User: An isoleucine among the acidic side chains of a helix marks this site on segregation and condensation protein B from Veillonella.

The target sequence is: MNTSHLEAVLFSAAKPLSIDVLMDVFDLSKEEVEIYIDTLASELIEAERGIRIRVSAAGVELVSDSSSSEYVGHIRKKEDKLSNAAMETLAVIAYKQPITKAEIEEVRGVNSDKVIKQLLSRALIAELGHKDTVGRPILYGTTDEFLRSTGVTSIDDLHKELDITNESDELNND

The starting minibinder is: SVEDKIAKSEDKLDFLEELIATTAAKIVRFKELIANSGGKNLEKYEDMLARLQRADVKVKEIYAREQEVLAALEAEAAQ

Folding the sequences together gives this model.
Amino acid sequence: MNTSHLEAVLFSAAKPLSIDVLMDVFDLSKEEVEIYIDTLASELIEAERGIRIRVSAAGVELVSDSSSSEYVGHIRKKEDKLSNAAMETLAVIAYKQPITKAEIEEVRGVNSDKVIKQLLSRALIAELGHKDTVGRPILYGTTDEFLRSTGVTSIDDLHKELDITNESDELNND
Amino acid sequence: SVEDKIAKSEDKLDFLEELIATTAAKIVRFKELIANSGGKNLEKYEDMLARLQRADVKVKEIYAREQEVLAALEAEAAQ
């Protein structure tokens, strides 16, 4: 049996893929895909490769092995790395857009000035206009660059993915 | 067509046969890794072995069901 096709598909996607997507790509049942994933995972462990498979609510993906985290961290120290705060803020904006800074801060419970500036500078969010209320605060939303980088085609698709992530743990069992 | 379904079933059986053989070989390999580990990575190897053993049972069950599917298709084509 050759798992190289599964590895290539996971590498090319560069994002988590759902089991349903893998079922369609390979024309396999859920159980067969899961066995296929376990076979590849065993090969990566046996060969002590620098990559591993992670299965989560977001799907199946290739990740770096934990023993390599020091070296990978050197790459991630530069401007390409978003903080956990930036990722959380981006998720709030994606889910609730159009949204103001005050509304973001109400959800997050912390000042968001610095994180919003960071997201704007990376073109992940944009100013959509002003809310018609006192002070005319700026409204924020996600950009086409954000949607392209995540593989999501619309905000509706993102809502479906967030709803799936918020459900039970049954989808993430190793 | 029936002939197309037969060809797909035969391809699936070939895939499953390789998956059975690979799974069996990995079970042997991980038992060796556990025996020789000296404790290093032992929990990781044991977790993977348990997963492979469950996969082995499942893939053999799937294979047997697909053999029945192929037999039914071949009987249909003979009519």
């Amino acid at each position: 049996m050759n798992t190289s096709h599964l590895e290539a598909v996971l590498f090319s996607a560069a994002k988590p893929l759902s089991i349903d997507v893998l079922m369609d790509v390979f024309d396999l049942s859920k159980e067969e895909v899961e066995i296929y994933i376990d076979t590849l995972a065993s090969e990566l462990i046996e060969a002590e490769r620098g990559i591993r498979i992670r299965v989560s609510a977001a799907g199946v993906e290739l990740v770096s092995d934990s023993s390599s985290s020091e070296y990978v961290g050197h790459i991630r120290k530069k401007e390409d790395k978003l903080s956990n705060a930036a990722m959380e803020t981006l998720a709030v904006i994606a889910y609730k857009q159009p949204i103001t800074k005050a509304e973001i801060e109400e959800v997050r419970g912390v000042n968001s000035d610095k994180v919003i500036k960071q997201l704007l500078s990376r073109a992940l969010i944009a100013e959509l206009g002003h809310k018609d209320t006192v002070g005319r605060p700026i409204l924020y939303g996600t950009t086409d660059e954000f949607l392209r980088s995540t593989g999501v085609t619309s905000i509706d698709d993102l809502h479906k993915e967030l709803d799936i992530t918020n459900e039970s743990d049954e989808l993430n069992n190793d | 067509s029936v002939e197309d379904k037969i060809a797909k079933s035969e391809d699936k059986l070939d895939f499953l046969e390789e998956l059975i053989a690979t799974t069996a070989a990995k079970i042997v390999r991980f038992k060796e890794l556990i025996a020789n580990s000296g404790g290093k990575n032992l929990e990781k190897y044991e977790d993977m072995l348990a997963r492979l053993q469950r996969a082995d049972v499942k893939v053999k069950e799937i294979y047997a069901r697909e053999q029945e599917v192929l037999a039914a298709l071949e009987a249909e084509a003979a009519q």

How do they meet?

Model: Two binder helices lie against the target's surface around Ile35 and Ile45, with basic side chains reaching toward its Glu31, Glu32, Asp38 and Glu46. All structures and changes in binding here are predictions, not measurements.

User: Each mutant is built on, and compared with, the best binder so far, the working design. True or false: Lys12His would favor binding.

Model: False; it is predicted to disfavor binding. The binder's Lys12 forms a salt bridge with the target's Glu32, which a shorter, mostly neutral histidine probably cannot sustain. The mutant has no reliable modelled placement.

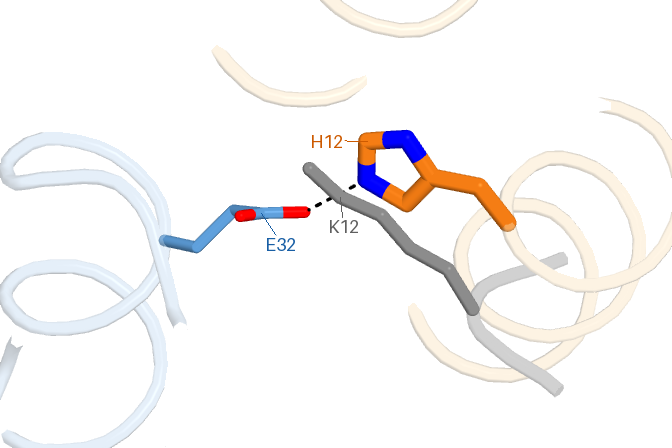
Lys12His beside target Glu32, with the old side chain gray, the new one orange and target residues blue. These views use one predicted model apiece and draw its polar contacts as dashes; the discussion ignores those that don't recur across predictions.

User: After Lys44Glu, does binding go down?

Model: No, predicted binding goes up greatly, and this becomes the working design. Both side chains rest against target Ile45, but lysine puts a positive charge near target Arg52, whereas glutamate forms a salt bridge with it. Relief of that repulsion likely outweighs having the target's acidic Asp65 nearby.

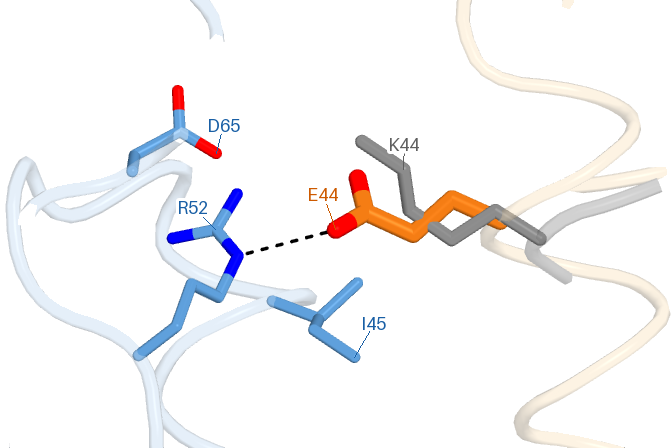
Lys44Glu with target Ile45, Arg52 and Asp65.

User: Is Met48Asn bad news for binding?

Model: Yes, predicted binding suffers badly. Methionine stretches across target Asp38, Ala41, Ser42 and Ile45. Asparagine gains a hydrogen bond to Ser42 but loses Asp38 and Ala41, suggesting that broad nonpolar coverage is worth more here.

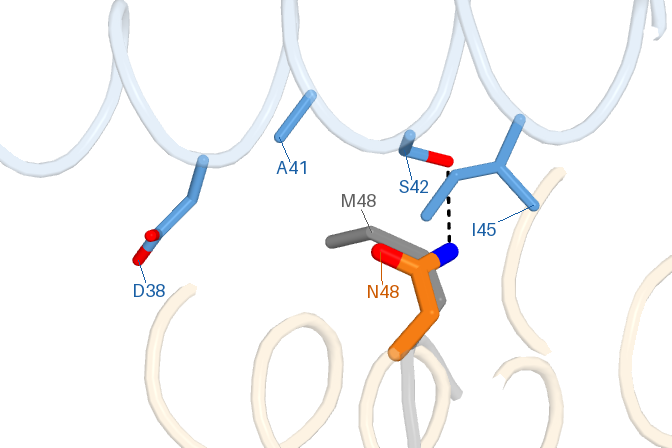
Met48Asn with target Asp38, Ala41, Ser42 and Ile45.

User: True or false: Met48Tyr with Ala55Tyr would favor binding.

Model: False; the pair is expected to disfavor it strongly. Large rings replace the flexible methionine and a small alanine facing target Ile35. Crowding is plausible, but the mutant's pose is uncertain and neither mutation can be blamed alone.

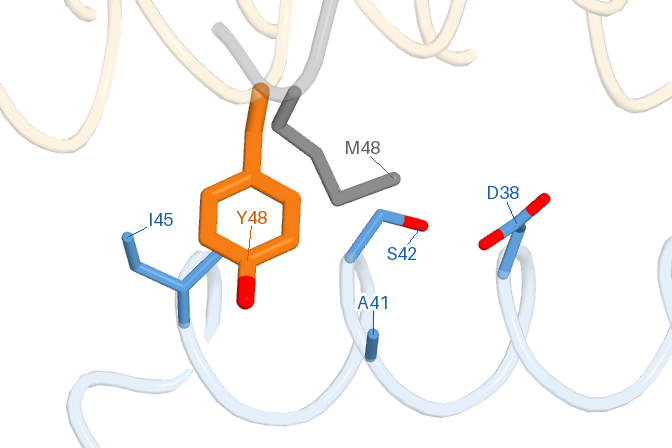
Met48Tyr with target Asp38, Ala41, Ser42 and Ile45.

User: Does binding drop after Leu16Val and Arg65Lys?

Model: No, it stays about level in the prediction, so neither is kept. Valine only grazes target Glu32, where leucine packs, and lysine loses arginine's salt bridge to target Glu31. These contacts appear dispensable.

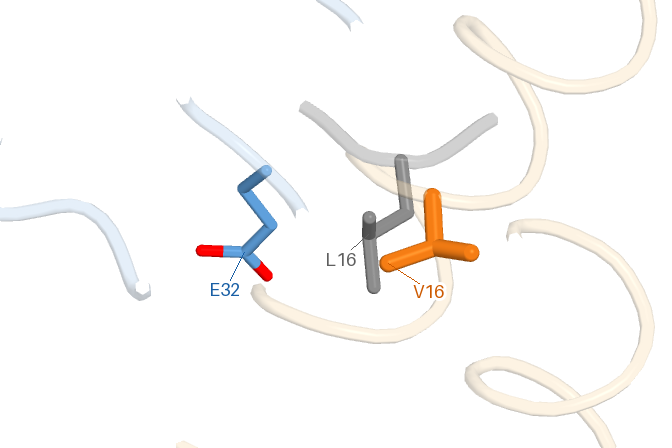
Leu16Val beside target Glu32.

User: Are Phe15Ala, Glu18Ser and Arg29Lys together bad news?

Model: No, good news: predicted binding rises, and all three are carried forward. Phenylalanine lies against target Met1 and Leu28, while alanine just brushes Tyr36. Serine gives up glutamate's faint touch on Met1, and lysine stays against target Glu46 without arginine's salt bridge. These thinner contacts do not explain the gain.

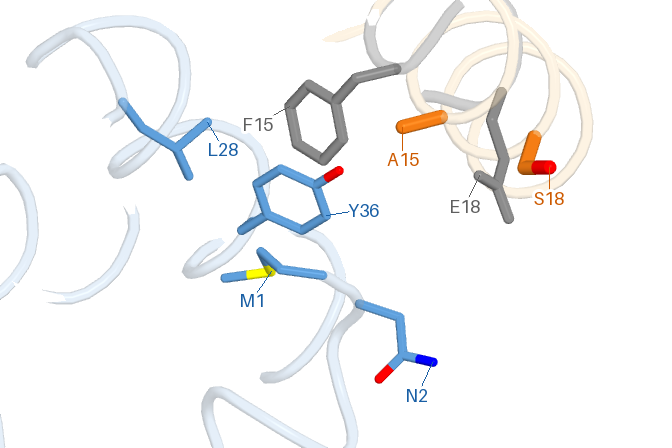
Phe15Ala and Glu18Ser with target Met1, Asn2, Leu28 and Tyr36.

User: True or false: Glu43Asp in the binder would favor binding.

Model: False; predicted binding is essentially unaffected, and the working design stands. Neither side chain makes lasting contact with the target, and the charge is the same.

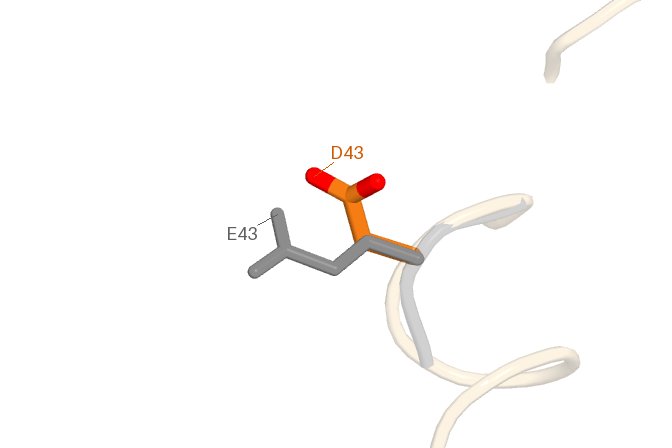
Glu43Asp, with no target residue near enough to draw.

User: With Thr23Val and Glu44Ile, does binding go down?

Model: No, computed binding goes up, and both join the working design. Valine lightly touches target Ile35 and Thr39, where threonine grazes only Thr39. Isoleucine keeps the contact with target Ile45 but gives up the bridge to Arg52. Elsewhere, binder Thr22 settles against target Thr39, and binder Lys26 against target Glu46. Neither mutation earns sole credit, but the bridge seems optional: what may matter at binder position 44 is avoiding positive charge.

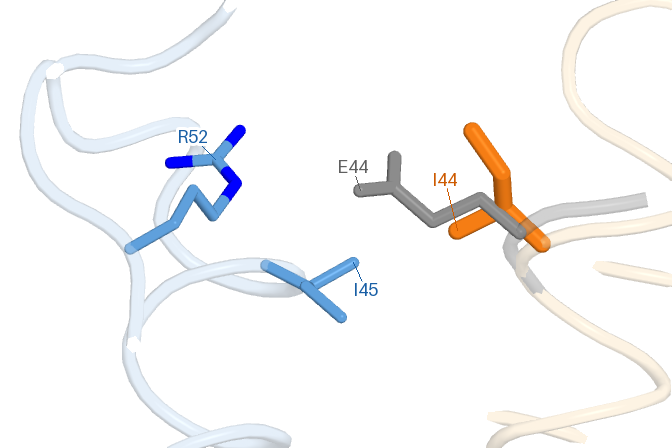
Glu44Ile with target Ile45 and Arg52.

User: Do Ala15Phe, Lys31Glu and Val59Ile spell trouble?

Model: Yes, predicted binding suffers. Phenylalanine covers target Met1, Leu28 and Tyr36, which alanine at most grazes, yet binder Leu19 loses its packing on target Ile35 and Tyr36. Binder position 59 meets Ile35 either way, and position 31 stays off the interface. Added bulk may displace Leu19, though no single mutation is isolated.

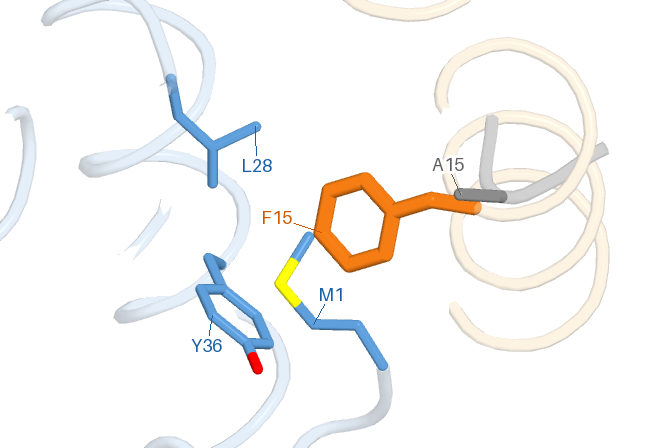
Ala15Phe with target Met1, Leu28 and Tyr36.

User: True or false: Met48Tyr with Lys58His would favor binding.

Model: False; modelled binding weakens. Tyrosine loses methionine's contact with target Asp38, and histidine trades lysine's salt bridge to target Glu31 for glancing contacts with Glu31 and Ile35. Binder Ile44 and Tyr45 also come off target Ile45, perhaps pushed by the new tyrosine. Either mutation could contribute.

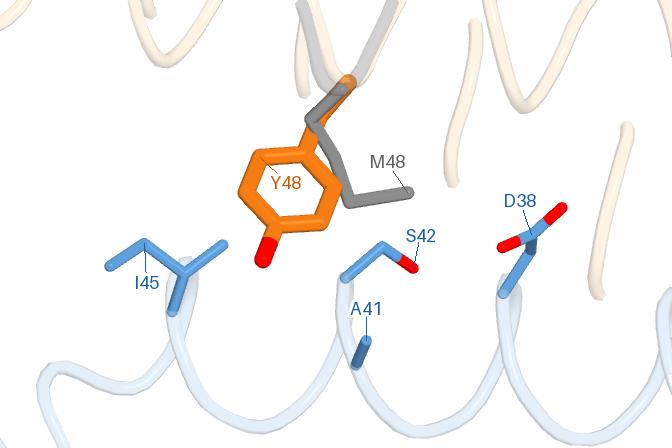
Met48Tyr beside target Asp38, Ala41, Ser42 and Ile45.

User: After Leu52Phe, does binding fall?

Model: Yes, it is predicted to fall steeply. Leucine sits against target Ser42, and phenylalanine also reaches Asp38 and Thr39. However, binder Leu19 and Thr22 lose Thr39, while binder Lys26 leaves target Glu43 and gains a hydrogen bond to Ser42. The ring seems to make room at its neighbors' expense.

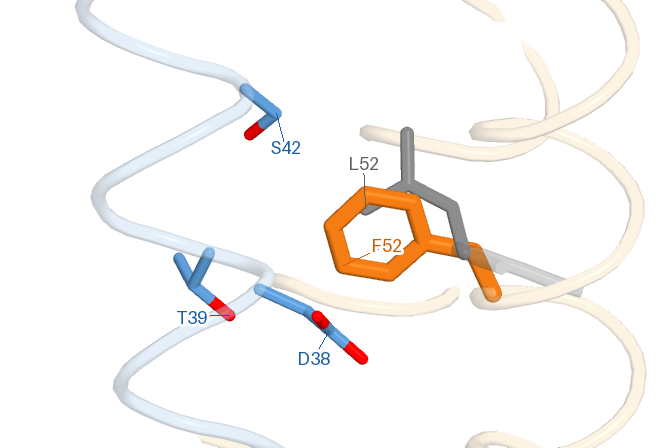
Leu52Phe with target Asp38, Thr39 and Ser42.

User: Is the mutant with Lys29Asn, Phe30Asn and Lys58Trp bad news?

Model: Yes, expected binding suffers severely. In the working design, Lys29 leans on target Glu46, Phe30 covers target Ser42, Ile45 and Glu46, and Lys58 pairs with target Glu31. Losing both packing and charge attraction is a likely cause, but the mutant cannot be placed with confidence.

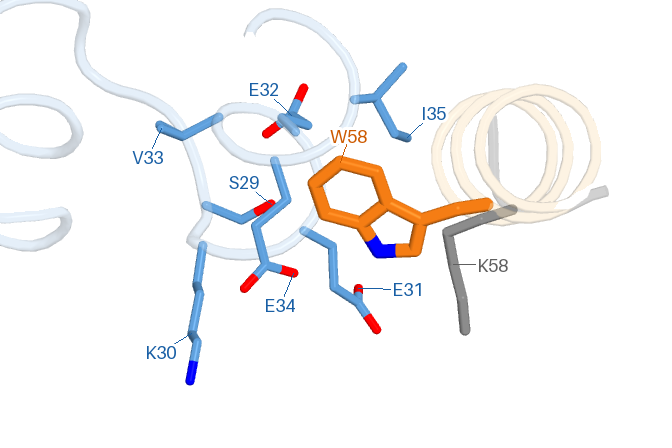
Lys58Trp, laid onto the working design's pose, with target residues Ser29 through Ile35.

User: True or false: Lys12Phe with Leu19Lys would favor binding.

Model: False; predicted binding is far weaker. The pair removes the charge that pairs with target Glu32 and puts a charge where leucine nestles against target Ile35, Tyr36 and Thr39. Both could hurt, though the new contacts are uncertain.

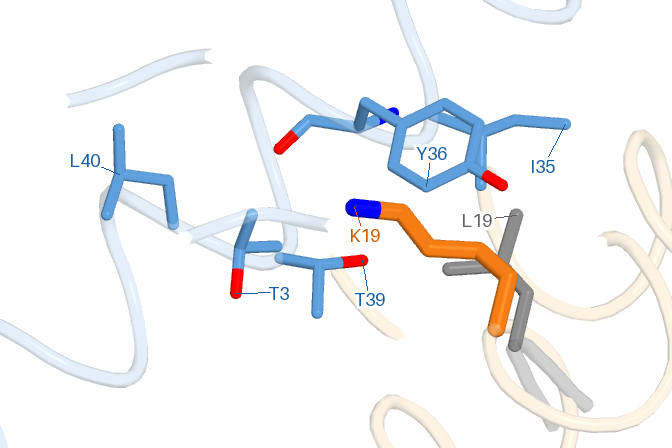
Leu19Lys, laid onto the working design's pose, with target Thr3, Ile35, Tyr36, Thr39 and Leu40.

User: Does binding go down with Met48Ser, Leu52Tyr and Ala55Phe?

Model: Yes, computed binding drops sharply. Serine is probably too short to span target Asp38 to Ile45 as methionine does, while the rings may crowd target Ser42 and Ile35, where leucine and alanine fit. No dependable pose is available to check this.

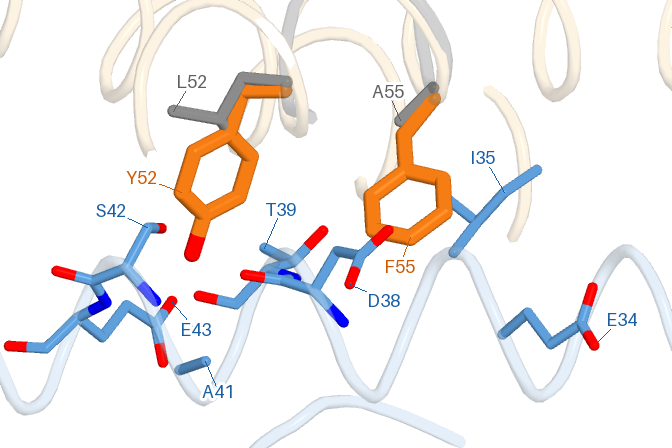
Leu52Tyr and Ala55Phe, laid onto the working design's pose, with target residues including Ile35, Asp38, Thr39 and Ser42.

User: Is Thr22Leu bad news?

Model: No, the prediction is neutral news, and threonine stays. Either side chain rests on target Thr39. Binder Ile62 picks up a contact with target Glu31, without evident benefit.

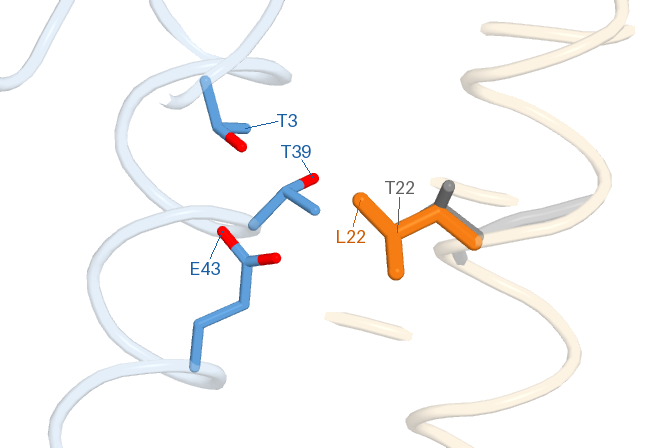
Thr22Leu with target Thr3, Thr39 and Glu43.

User: True or false: Leu19Lys with Glu61Lys would favor binding.

Model: False; the pair is predicted to disfavor it heavily. Lys19 keeps leucine's contacts with target Ile35 and Tyr36 but loses Thr39. The binder shifts, and its Lys8, Thr22 and Lys26 part from target Asp27, Thr39 and Glu43, respectively. Binder position 61 has no stable target contact either way, so charge in the nonpolar seat at 19 is the likelier cause, though it is never tested alone.

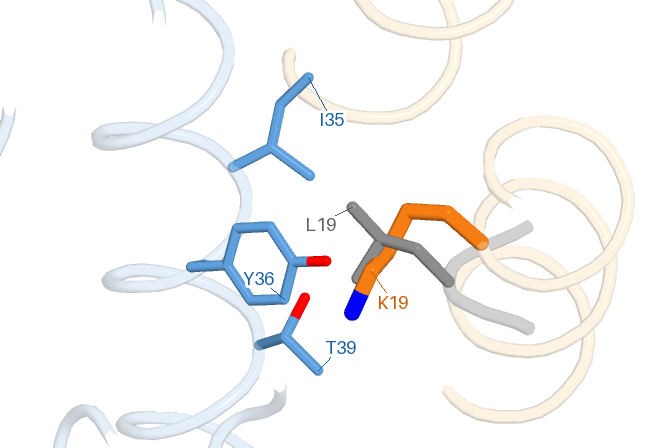
Leu19Lys with target Ile35, Tyr36 and Thr39.

User: Which design comes out best overall?

Model: The one carrying Phe15Ala, Glu18Ser, Thr23Val, Arg29Lys and Lys44Ile relative to the start. It is predicted to bind far better than the starting design, with a confidently modelled interface.

Its sequence is: SVEDKIAKSEDKLDALESLIATVAAKIVKFKELIANSGGKNLEIYEDMLARLQRADVKVKEIYAREQEVLAALEAEAAQ

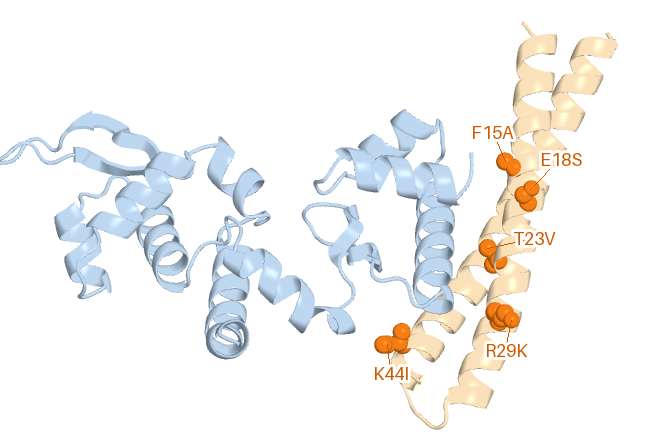
The final complex, with the target pale blue, the binder pale orange and side chains that differ from the start as orange spheres.

User: What does this target want from a binder?

Model: The predictions favor a closely fitted nonpolar center. The binder's Leu19 covers target Ile35, Tyr36 and Thr39, and its small Ala55 and Val59 also meet Ile35. Its aromatic Phe30, flexible Met48 and medium-sized Leu52 gather around target Ser42, while its Ile44 and Tyr45 lie against Ile45.

Around that center they favor basic side chains: binder Lys8 for target Asp27, Lys12 for Glu32, Lys26 for Glu46, Arg51 for Asp38 and Lys58 for Glu31, although only Lys12 is tested alone. Binder position 44 is the exception, where glutamate or isoleucine is preferred to lysine near target Arg52. Alanine looks preferable to phenylalanine at binder position 15, on the evidence of combined mutations only.

In the binder, the predictions argue against positive charge at 19 or 44, short polar residues or tyrosine at 48, and aromatic rings at 52 and probably 55. They favor side chains that fit without disturbing their neighbors' hold on the target.